# Editing an antibody against a RelE/ParE toxin

The target is a RelE/ParE family toxin from a type II toxin-antitoxin system of Idiomarinaceae.

Target sequence: MAYKLSSLAAEDFAEIYEYTLVNFGELHAQSYLLDLEKIMDLLVSSPMIGYECDDISEGVRRFNHNHHALFYRIIKKDNLSSDVVIVRILHQQMNPHLYFPS

Starting antibody Fv, numbered sequentially along each chain: VH: QVQLQESGPGLVKPSQTLSLTCTVSGGSITDSKYSWSWIRQPPGKGLEWIGVINYKGLTLYSPSLKSRVSISWDTSKNQFSLKLSSVTPADTAVYYCARLNFLDKTPVFDYWGQGTMVTVSS VL: QSALTQPPSVSGTPGQSVTISCAGANNPNFSKVKVSWYQQLPGTAPKLMIYKNSKRPSGIPDRFSGSKSGNTASLTISGLQAEDEADYYCASWVDLPGPVFGTGTKLTVL

In silico complex, binder last:
């Protein structure tokens, strides 16, 4: 039972931390990233809570948190759990169609 | 035949903490298929989602209430609970507990308690 | 944050059809999400009537139907009966970590 960040999502995560650090300080940056990590843990245990976004990319789901949207895929395992791949973390004002390969 | 039942004080004074418990029977709150939610309805008004606790004990809260709300559970009693701090008369409402299920991969509240009225008044 | 917009009231006569709308308040994500509908009879808890825009749970009569087109979801009740007099709420997981409920519609059966 785990989540993984894609390479693009890892870059998204780092950019969010850097932006928040520069504009709001270290305490807010750490708090916001801890919140995002909590959401990722929740998505591992409750993967159907995000809504389907097949029009953006097949098999992608979206979960919104504050100013960002987490886009993820569910990788079914045969045991009692699913793995989750976080494919992007985008600001909600961004057009997600521009950030996914076709 | 899952049943949910809210319990707790019906009257709370301003600035105190509202505390409610939902007792679940006919199913387990640790069942991986379900999550457990609190929803409220001020008299004569609409429904407002408060928060959810999932089968692993992870919580999400409504942003408007997040600073004042805590949801917890006692798995040995098959109960989950709501605490809402620093209440005002605006928190007067019927409080429901409800089961969050996923029908055809879509979240729904398929079972609700009967609701308990909580009045915040001096 | 923002509730989904519903008319405050609708009315109909027995045997007719009524439609209750639910609009996403100009949220660009609403056109992409699924909507559920809840009936609340006076003095009772809400009851799930429709999920995933148009599907009925077991035990819900087929005179209750739902649809969604663009930025508007609709609940249609055909063959209106006196016991259908209730408040109706739409719900969607569009912007919050949980659902946003509609403003509610009181259905009166004349």
């Amino acid at each position: 039972m785990a989540y993984k960040l894609s390479s693009l999502a890892a870059e998204d995560f780092a950019e969010i931390y850097e932006y928040t650090l520069v504009n709001f300080g270290e305490l807010h940056a750490q708090s916001y990233l801890l919140d995002l990590e909590k959401i990722m843990d929740l998505l591992v245990s409750s993967p159907m809570i995000g809504y389907e976004c097949d029009d953006i990319s097949e098999g992608v789901r979206r979960f919104n948190h504050n100013h960002h949207a987490l886009f993820y895929r569910i990788i079914k395992k045969d045991n009692l759990s699913s793995d989750v791949v976080i494919v992007r973390i985008l600001h909600q004002q961004m057009n997600p169609h521009l950030y996914f390969p076709s | 035949q899952v049943q949910l039942q809210e319990s707790g004080p019906g009257l709370v004074k301003p600035s105190q903490t509202l505390s409610l418990t939902c007792t679940v029977s006919g199913g387990s709150i640790t069942d991986s298929k379900y999550s457990w939610s609190w929803i409220r309805q001020p008299p004569g008004k609409g429904l407002e989602w408060i928060g959810v606790i999932n089968y692993k004990g992870l919580t999400l809260y409504s942003p408007s209430l997040k600073s004042r709300v805590s949801i917890s559970w006692d798995t040995s009693k098959n109960q989950f609970s709501l605490k809402l701090s620093s209440v005002t008369p605006a928190d007067t409402a019927v409080y429901y507990c409800a089961r969050l299920n996923f029908l055809d991969k879509t979240p729904v509240f398929d079972y609700w308690g009967q609701g308990t009225m909580v009045t915040v008044s001096s | 944050q923002s509730a989904l917009t519903q008319p405050p009231s609708v009315s109909g006569t027995p045997g007719q059809s009524v439609t209750i709308s639910c609009a996403g308040a100009n949220n660009p994500n609403f056109s992409k999400v699924k909507v559920s509908w809840y009936q609340q009879l006076p003095g009772t808890a809400p009851k799930l009537m429709i999920y995933k825009n148009s599907k009925r749970p077991s035990g819900i009569p087929d005179r209750f139907s739902g649809s969604k087109s663009g930025n508007t979801a609709s609940l249609t009740i055909s063959g209106l009966q006196a016991e259908d007099e209730a408040d109706y709420y739409c719900a969607s997981w569009v912007d919050l970590p949980g659902p946003v409920f509609g403003t509610g519609t009181k259905l009166t059966v004349l």

All structures and binding effects here come from computation, not measurement.

## The heavy-chain loops and light-chain CDR3

The first mutant is heavy-chain N54F + K105W with light-chain P97K. Asn54 hydrogen-bonds to target Ser45 and Ser46, Lys105 lies against target Met48 and makes a backbone hydrogen bond to Arg61, and Pro97 rests on target Phe63. The mutant is predicted to bind far more weakly, with no reliable docking arrangement. Phenylalanine cannot replace asparagine's hydrogen bonds, though any of the edits could be responsible.

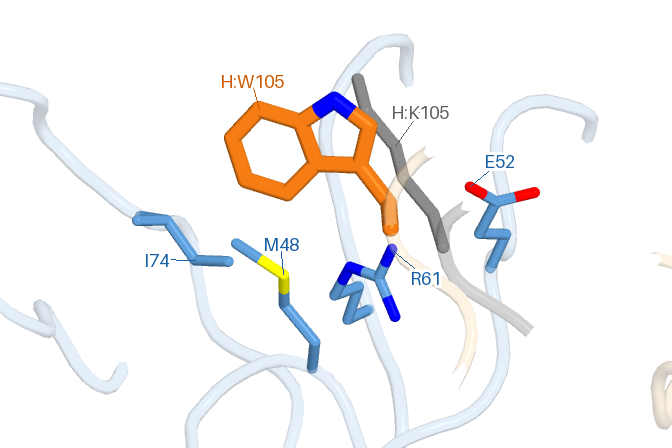
Heavy-chain K105W near target Met48, Glu52 and Arg61, with the old side chain gray, the new one orange and target residues blue. Dashes in these pictures mark polar contacts in a single prediction; some don't hold up in repeat predictions, and the text doesn't count them.

The starting design remains the template for heavy-chain N54G + Y55F + F102M. Beside Asn54, Tyr55 leans on target Ser45, while Phe102 covers target Met48 and Ile49. Predicted binding is far weaker, and the placement is uncertain. Losing Asn54's hydrogen bonds is again a plausible cause.

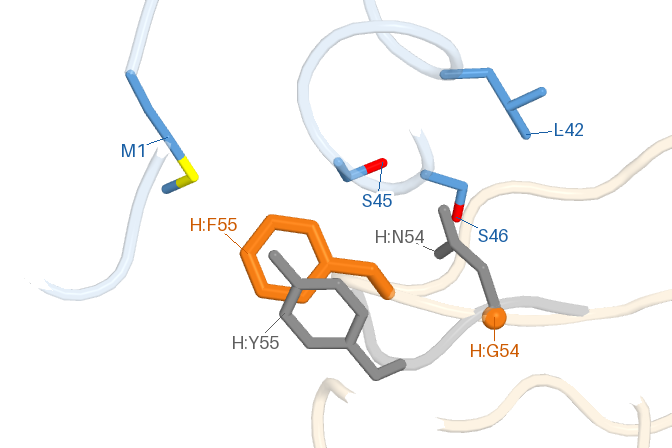
Heavy-chain N54G + Y55F, overlaid on the template's pose near target Ser45 and Ser46.

Next comes heavy-chain L60K + F102W with light-chain V94A. Leu60 sits against target Leu42 and Phe63, Phe102 covers target Met48 and Ile49, and Val94 grazes target Tyr51 and Asn64. This mutant is predicted to bind much more weakly. Its contacts cannot be trusted, but putting lysine's charge against a greasy patch is probably costly.

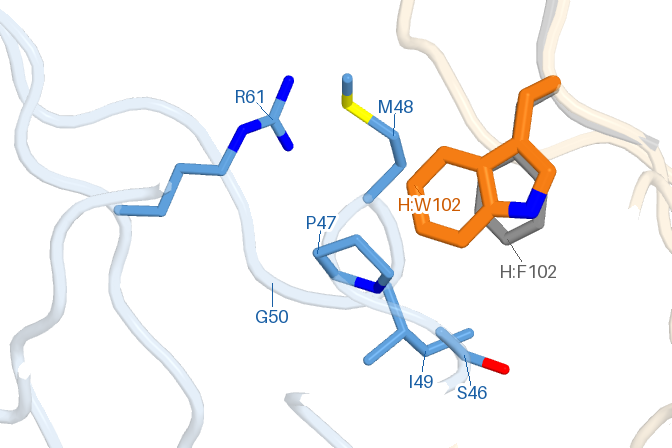
Heavy-chain F102W, overlaid on the template's pose near target Met48 and Ile49.

Heavy-chain F102Y + K105D changes two residues that touch target Met48. Predicted binding is about the same, so the template stays. Tyr102 keeps phenylalanine's contacts, and Asp105 still meets Met48 but loses the backbone bond to target Arg61. Position 105 apparently does not need a positive charge.

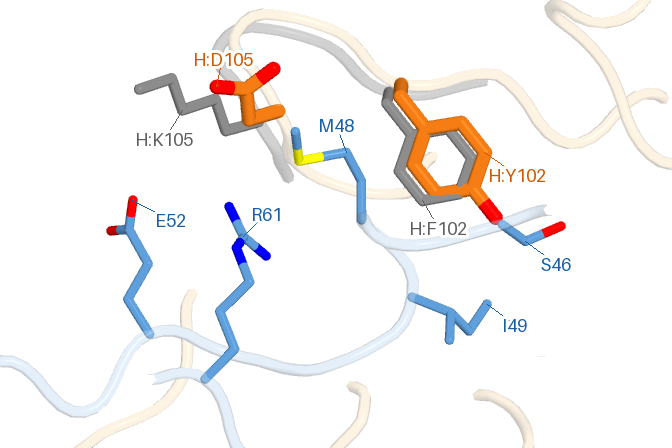
Heavy-chain F102Y + K105D beside target Met48, Ile49 and Arg61.

## The light chain around target Tyr51

Light-chain N29V + K32T + P97L replaces residues touching target Tyr51, Asp55 and Phe63, respectively. The mutant is predicted to bind far more weakly and finds no convincing position on the toxin. Losing polar groups in CDR1 or proline's rigidity in CDR3 could be the cause.

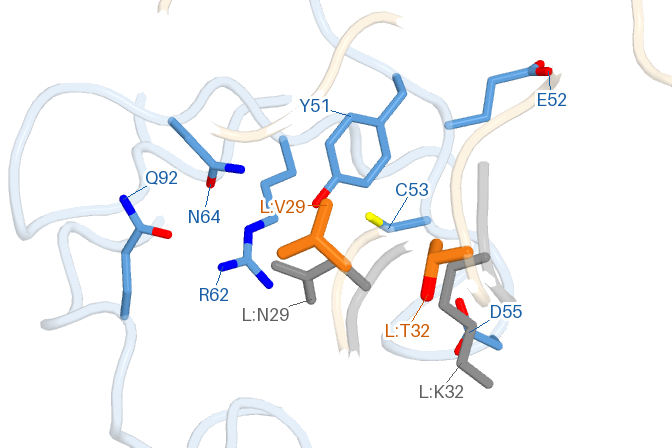
Light-chain N29V + K32T near target Tyr51, Asp55 and Arg62.

In heavy-chain S35T + light-chain V33P, the old serine brushes target Ser46 and the valine rests on target Tyr51. This pair is predicted to bind more tightly and becomes the template. Both contacts persist, heavy-chain Leu100 reaches target Ile49, and light-chain Asn29 gains hydrogen bonds to target Arg62 and Gln92. Proline may hold its loop in a useful shape, although threonine could contribute too.

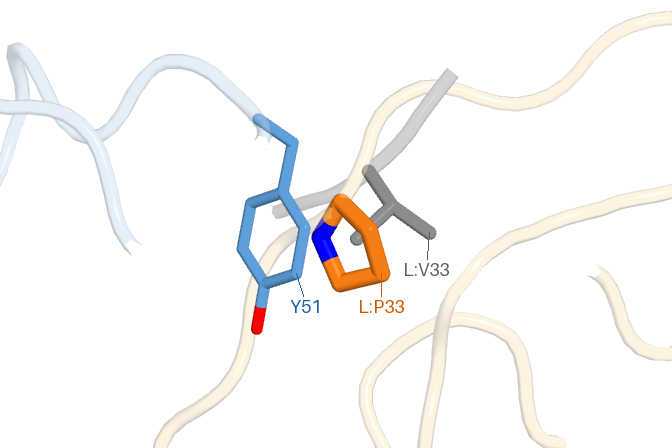
Light-chain V33P beside target Tyr51.

Light-chain D95N + P99G alters CDR3, where Asp95 skims target Asn64 and Gln92 and Pro99 has no lasting contact. Predicted binding tightens, and both edits carry forward. Neither new residue steadily touches the toxin, but light-chain Ser31 now meets target Tyr51, and light-chain Trp93 lies against target Ile49 and hydrogen-bonds to its backbone. Heavy-chain Leu100's contact disappears, as does a salt bridge from light-chain Lys32 to target Asp55. The benefit looks indirect, perhaps from the loop resettling.

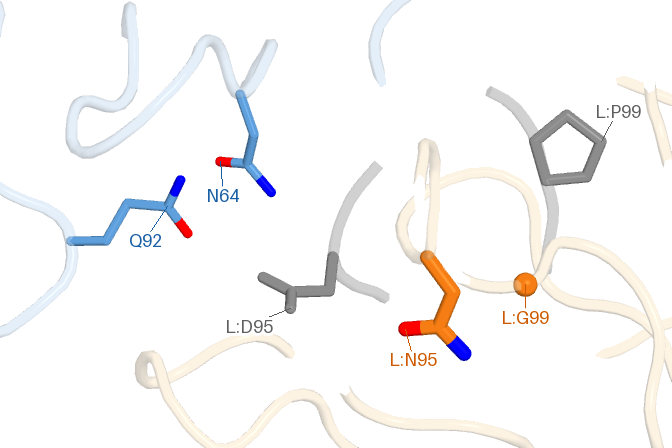
Light-chain D95N + P99G with target Asn64 and Gln92.

Heavy-chain Y55F + light-chain S31E changes two hydrogen-bonding residues: Tyr55 bonds to the backbone of target Ser45, and Ser31 to target Tyr51 and Arg62. Predicted binding hardly moves, and neither edit is kept. Phe55 still touches Ser45 but loses the bond, while Glu31 forms a salt bridge with Arg62 and a hydrogen bond to target Asn64. Gains and losses may cancel.

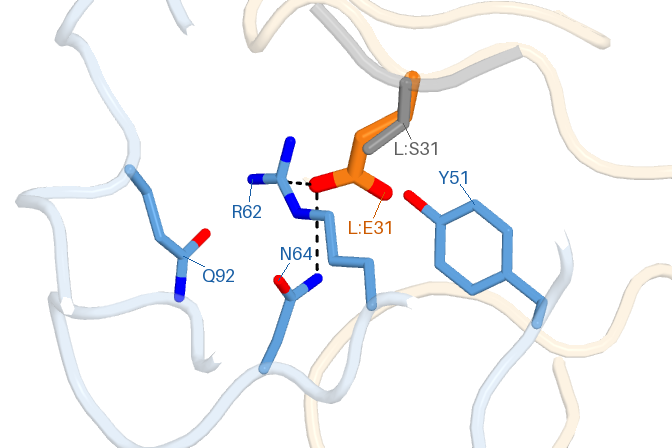
Light-chain S31E among target Tyr51, Arg62 and Asn64.

In light-chain N29D + K32S, the old Asn29 contacts target Arg62 and Gln92, and Lys32 only grazes target Asp55. The mutant is predicted to bind about as tightly as the template, which stays. Asp29 pairs with Arg62 and hydrogen-bonds to target Tyr51, and Ser32 bonds to Asp55. However, light-chain Ser31 and Trp93 lose hydrogen bonds, so this looks like an even trade.

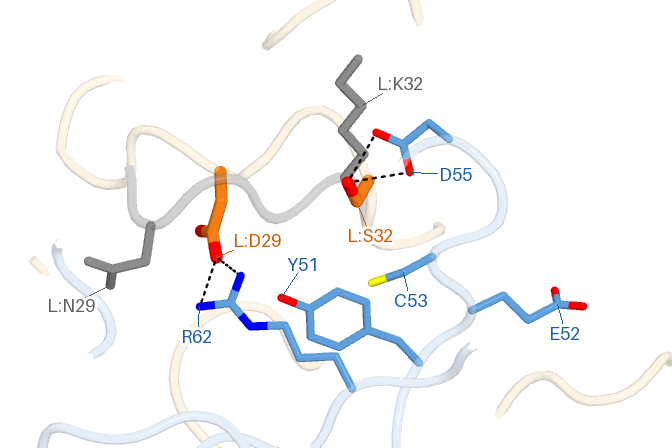
Light-chain N29D + K32S near target Tyr51, Asp55 and Arg62, with the template overlaid on the mutant's pose.

Light-chain F30L + V94R replaces a ring lying across target Met94, Asn95 and Pro96, and a valine touching target Tyr51. The pair is predicted to bind more weakly and is dropped. Leu30 shifts to target Pro96 and His97, Arg94 scarcely reaches Tyr51, and light-chain Ser31 loses its bond to target Arg62. A long, charged arginine may fit poorly where compact valine sat.

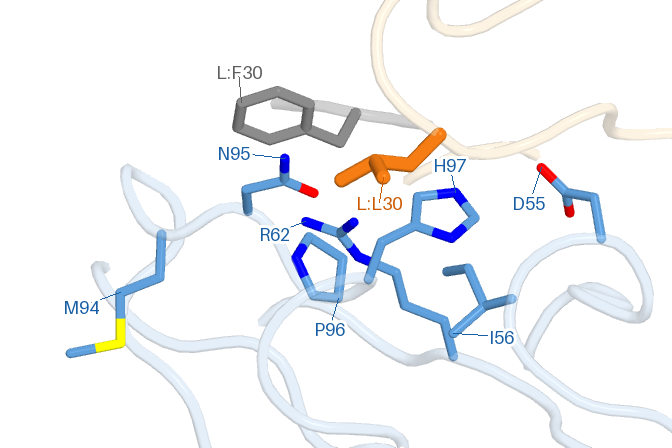
Light-chain F30L near target Met94, Asn95, Pro96 and His97.

## Target Ser45 to Glu52 and the surrounding surface

Heavy-chain N54S + F102K revisits the asparagine bonded to target Ser45 and Ser46 and the ring beside target Met48. Predicted binding is far weaker, with no dependable structure for the complex. Serine may be too short to preserve the bonds, and lysine brings charge to a nonpolar surface.

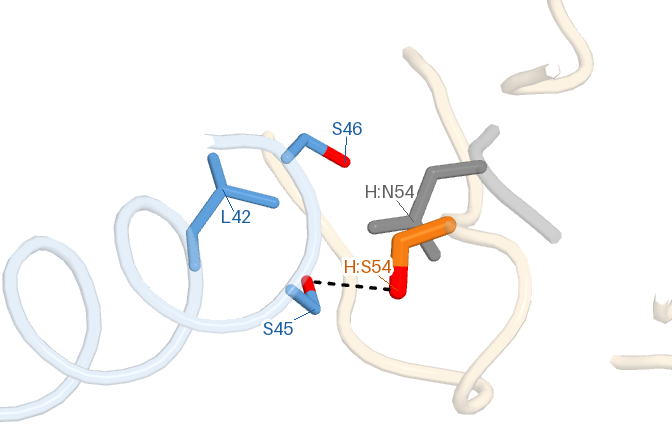
Heavy-chain N54S near target Leu42, Ser45 and Ser46.

Heavy-chain T35A now joins light-chain W93G + L96N. Thr35 brushes target Ser46, Trp93 touches and hydrogen-bonds to target Ile49, and Leu96 has no stable partner. The mutant is predicted to bind more tightly and takes over as the template. None of the new residues makes steady contact. Instead, light-chain Val94 moves from target Tyr51 to Ile49, which heavy-chain Phe102 releases, and light-chain Asn95 engages target Phe63 and Asn64. Removing the bulky tryptophan may let its neighbors settle closer.

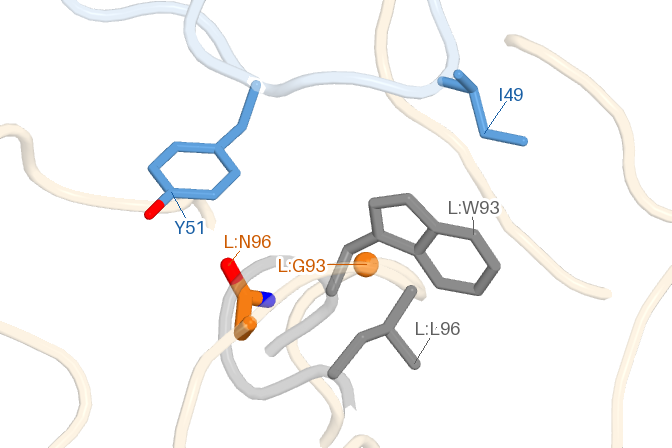
Light-chain W93G + L96N near target Ile49 and Tyr51.

Heavy-chain Y55R + light-chain K34F replaces the tyrosine on target Ser45 and a lysine salt-bridged to target Glu52. Weaker binding is predicted, so the template stands. Arg55 keeps only the hydrogen bond to Ser45's backbone, Phe34 touches Glu52 without balancing its charge, and light-chain Asn95 lets go of target Asn64. The lost salt bridge is a likely contributor.

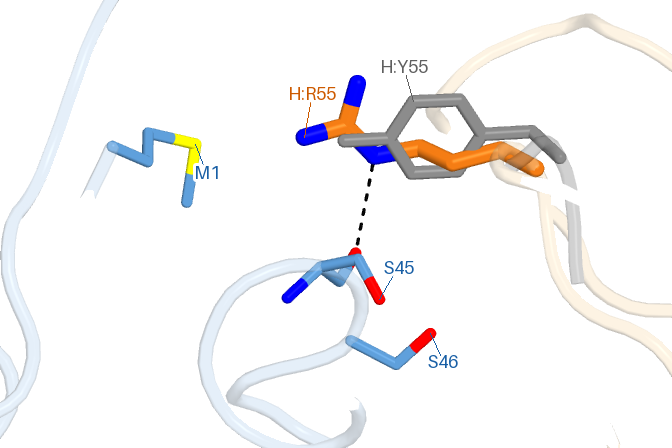
Heavy-chain Y55R near target Met1, Ser45 and Ser46.

Heavy-chain Y55W + light-chain F30S enlarges the ring on target Ser45 and removes the one on target Met94 and Pro96. Predicted binding is essentially unchanged, and the template stays. Trp55 keeps tyrosine's contacts, while Ser30 just grazes target Arg62. Light-chain Asn29 picks up target Gln93, Met94 and Asn95, possibly making up for the missing ring.

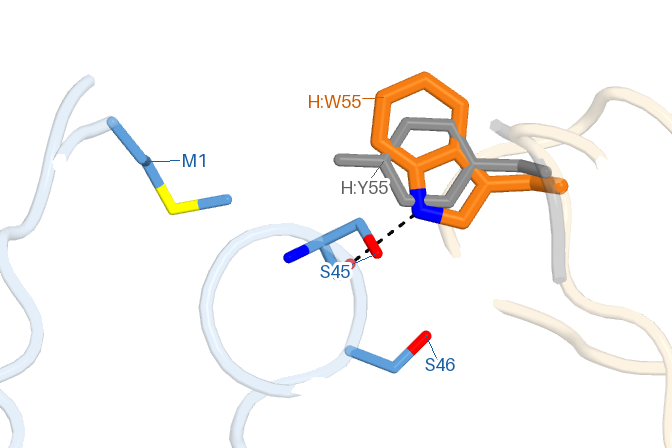
Heavy-chain Y55W near target Met1, Ser45 and Ser46.

Heavy-chain Y55S + L58I with light-chain F30M changes those same two rings, plus a leucine resting on target Asp41 and Leu42. The mutant is predicted to bind about equally well and is not adopted. Ser55 loses steady contact, Met30 turns to target Arg62, and Ile58 adds target Lys38, which heavy-chain Thr59 also hydrogen-bonds. These additions may offset the loss of both rings.

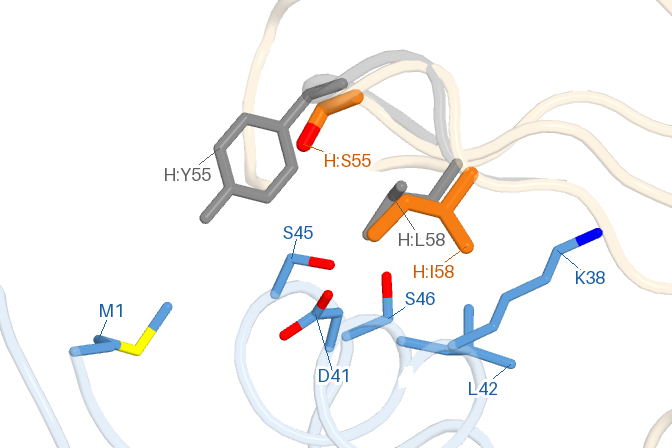
Heavy-chain Y55S + L58I near target Lys38, Asp41, Leu42 and Ser45.

## The whole interface

The best design carries heavy-chain S35A and light-chain V33P + W93G + D95N + L96N + P99G. It is predicted to bind far more tightly than the starting antibody, with a confidently modelled interface.

Final sequence: VH: QVQLQESGPGLVKPSQTLSLTCTVSGGSITDSKYAWSWIRQPPGKGLEWIGVINYKGLTLYSPSLKSRVSISWDTSKNQFSLKLSSVTPADTAVYYCARLNFLDKTPVFDYWGQGTMVTVSS VL: QSALTQPPSVSGTPGQSVTISCAGANNPNFSKPKVSWYQQLPGTAPKLMIYKNSKRPSGIPDRFSGSKSGNTASLTISGLQAEDEADYYCASGVNNPGGVFGTGTKLTVL

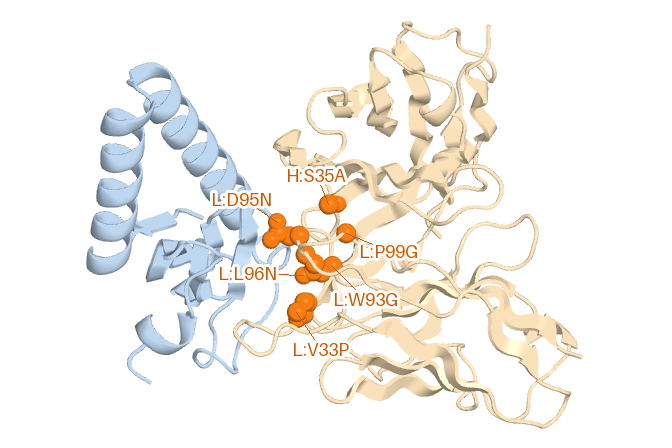
The final complex, with the target pale blue, the antibody pale orange and side chains that differ from the start as orange spheres.

On the heavy chain, the predictions favor Asn54 hydrogen-bonding to target Ser45 and Ser46, aliphatic residues at 58 and 60 against target Leu42, and an aromatic residue at 102 on target Met48. On the light chain, they favor Pro33 on target Tyr51, Lys34 and Lys52 paired with target Glu52, and a CDR3 with glycines at 93 and 99, Val94 on target Ile49 and Asn95 on target Phe63 and Asn64.

Heavy-chain position 55 and light-chain position 30 appear more forgiving, and mutants with new salt bridges to target Arg62 show no net predicted gain. The changes to avoid are replacing heavy-chain Asn54 or light-chain Lys34 or Pro97, and putting positive charge at heavy-chain 60 or 102 or light-chain 94. Each warning rests on combined edits, so the blame on any single position remains an inference.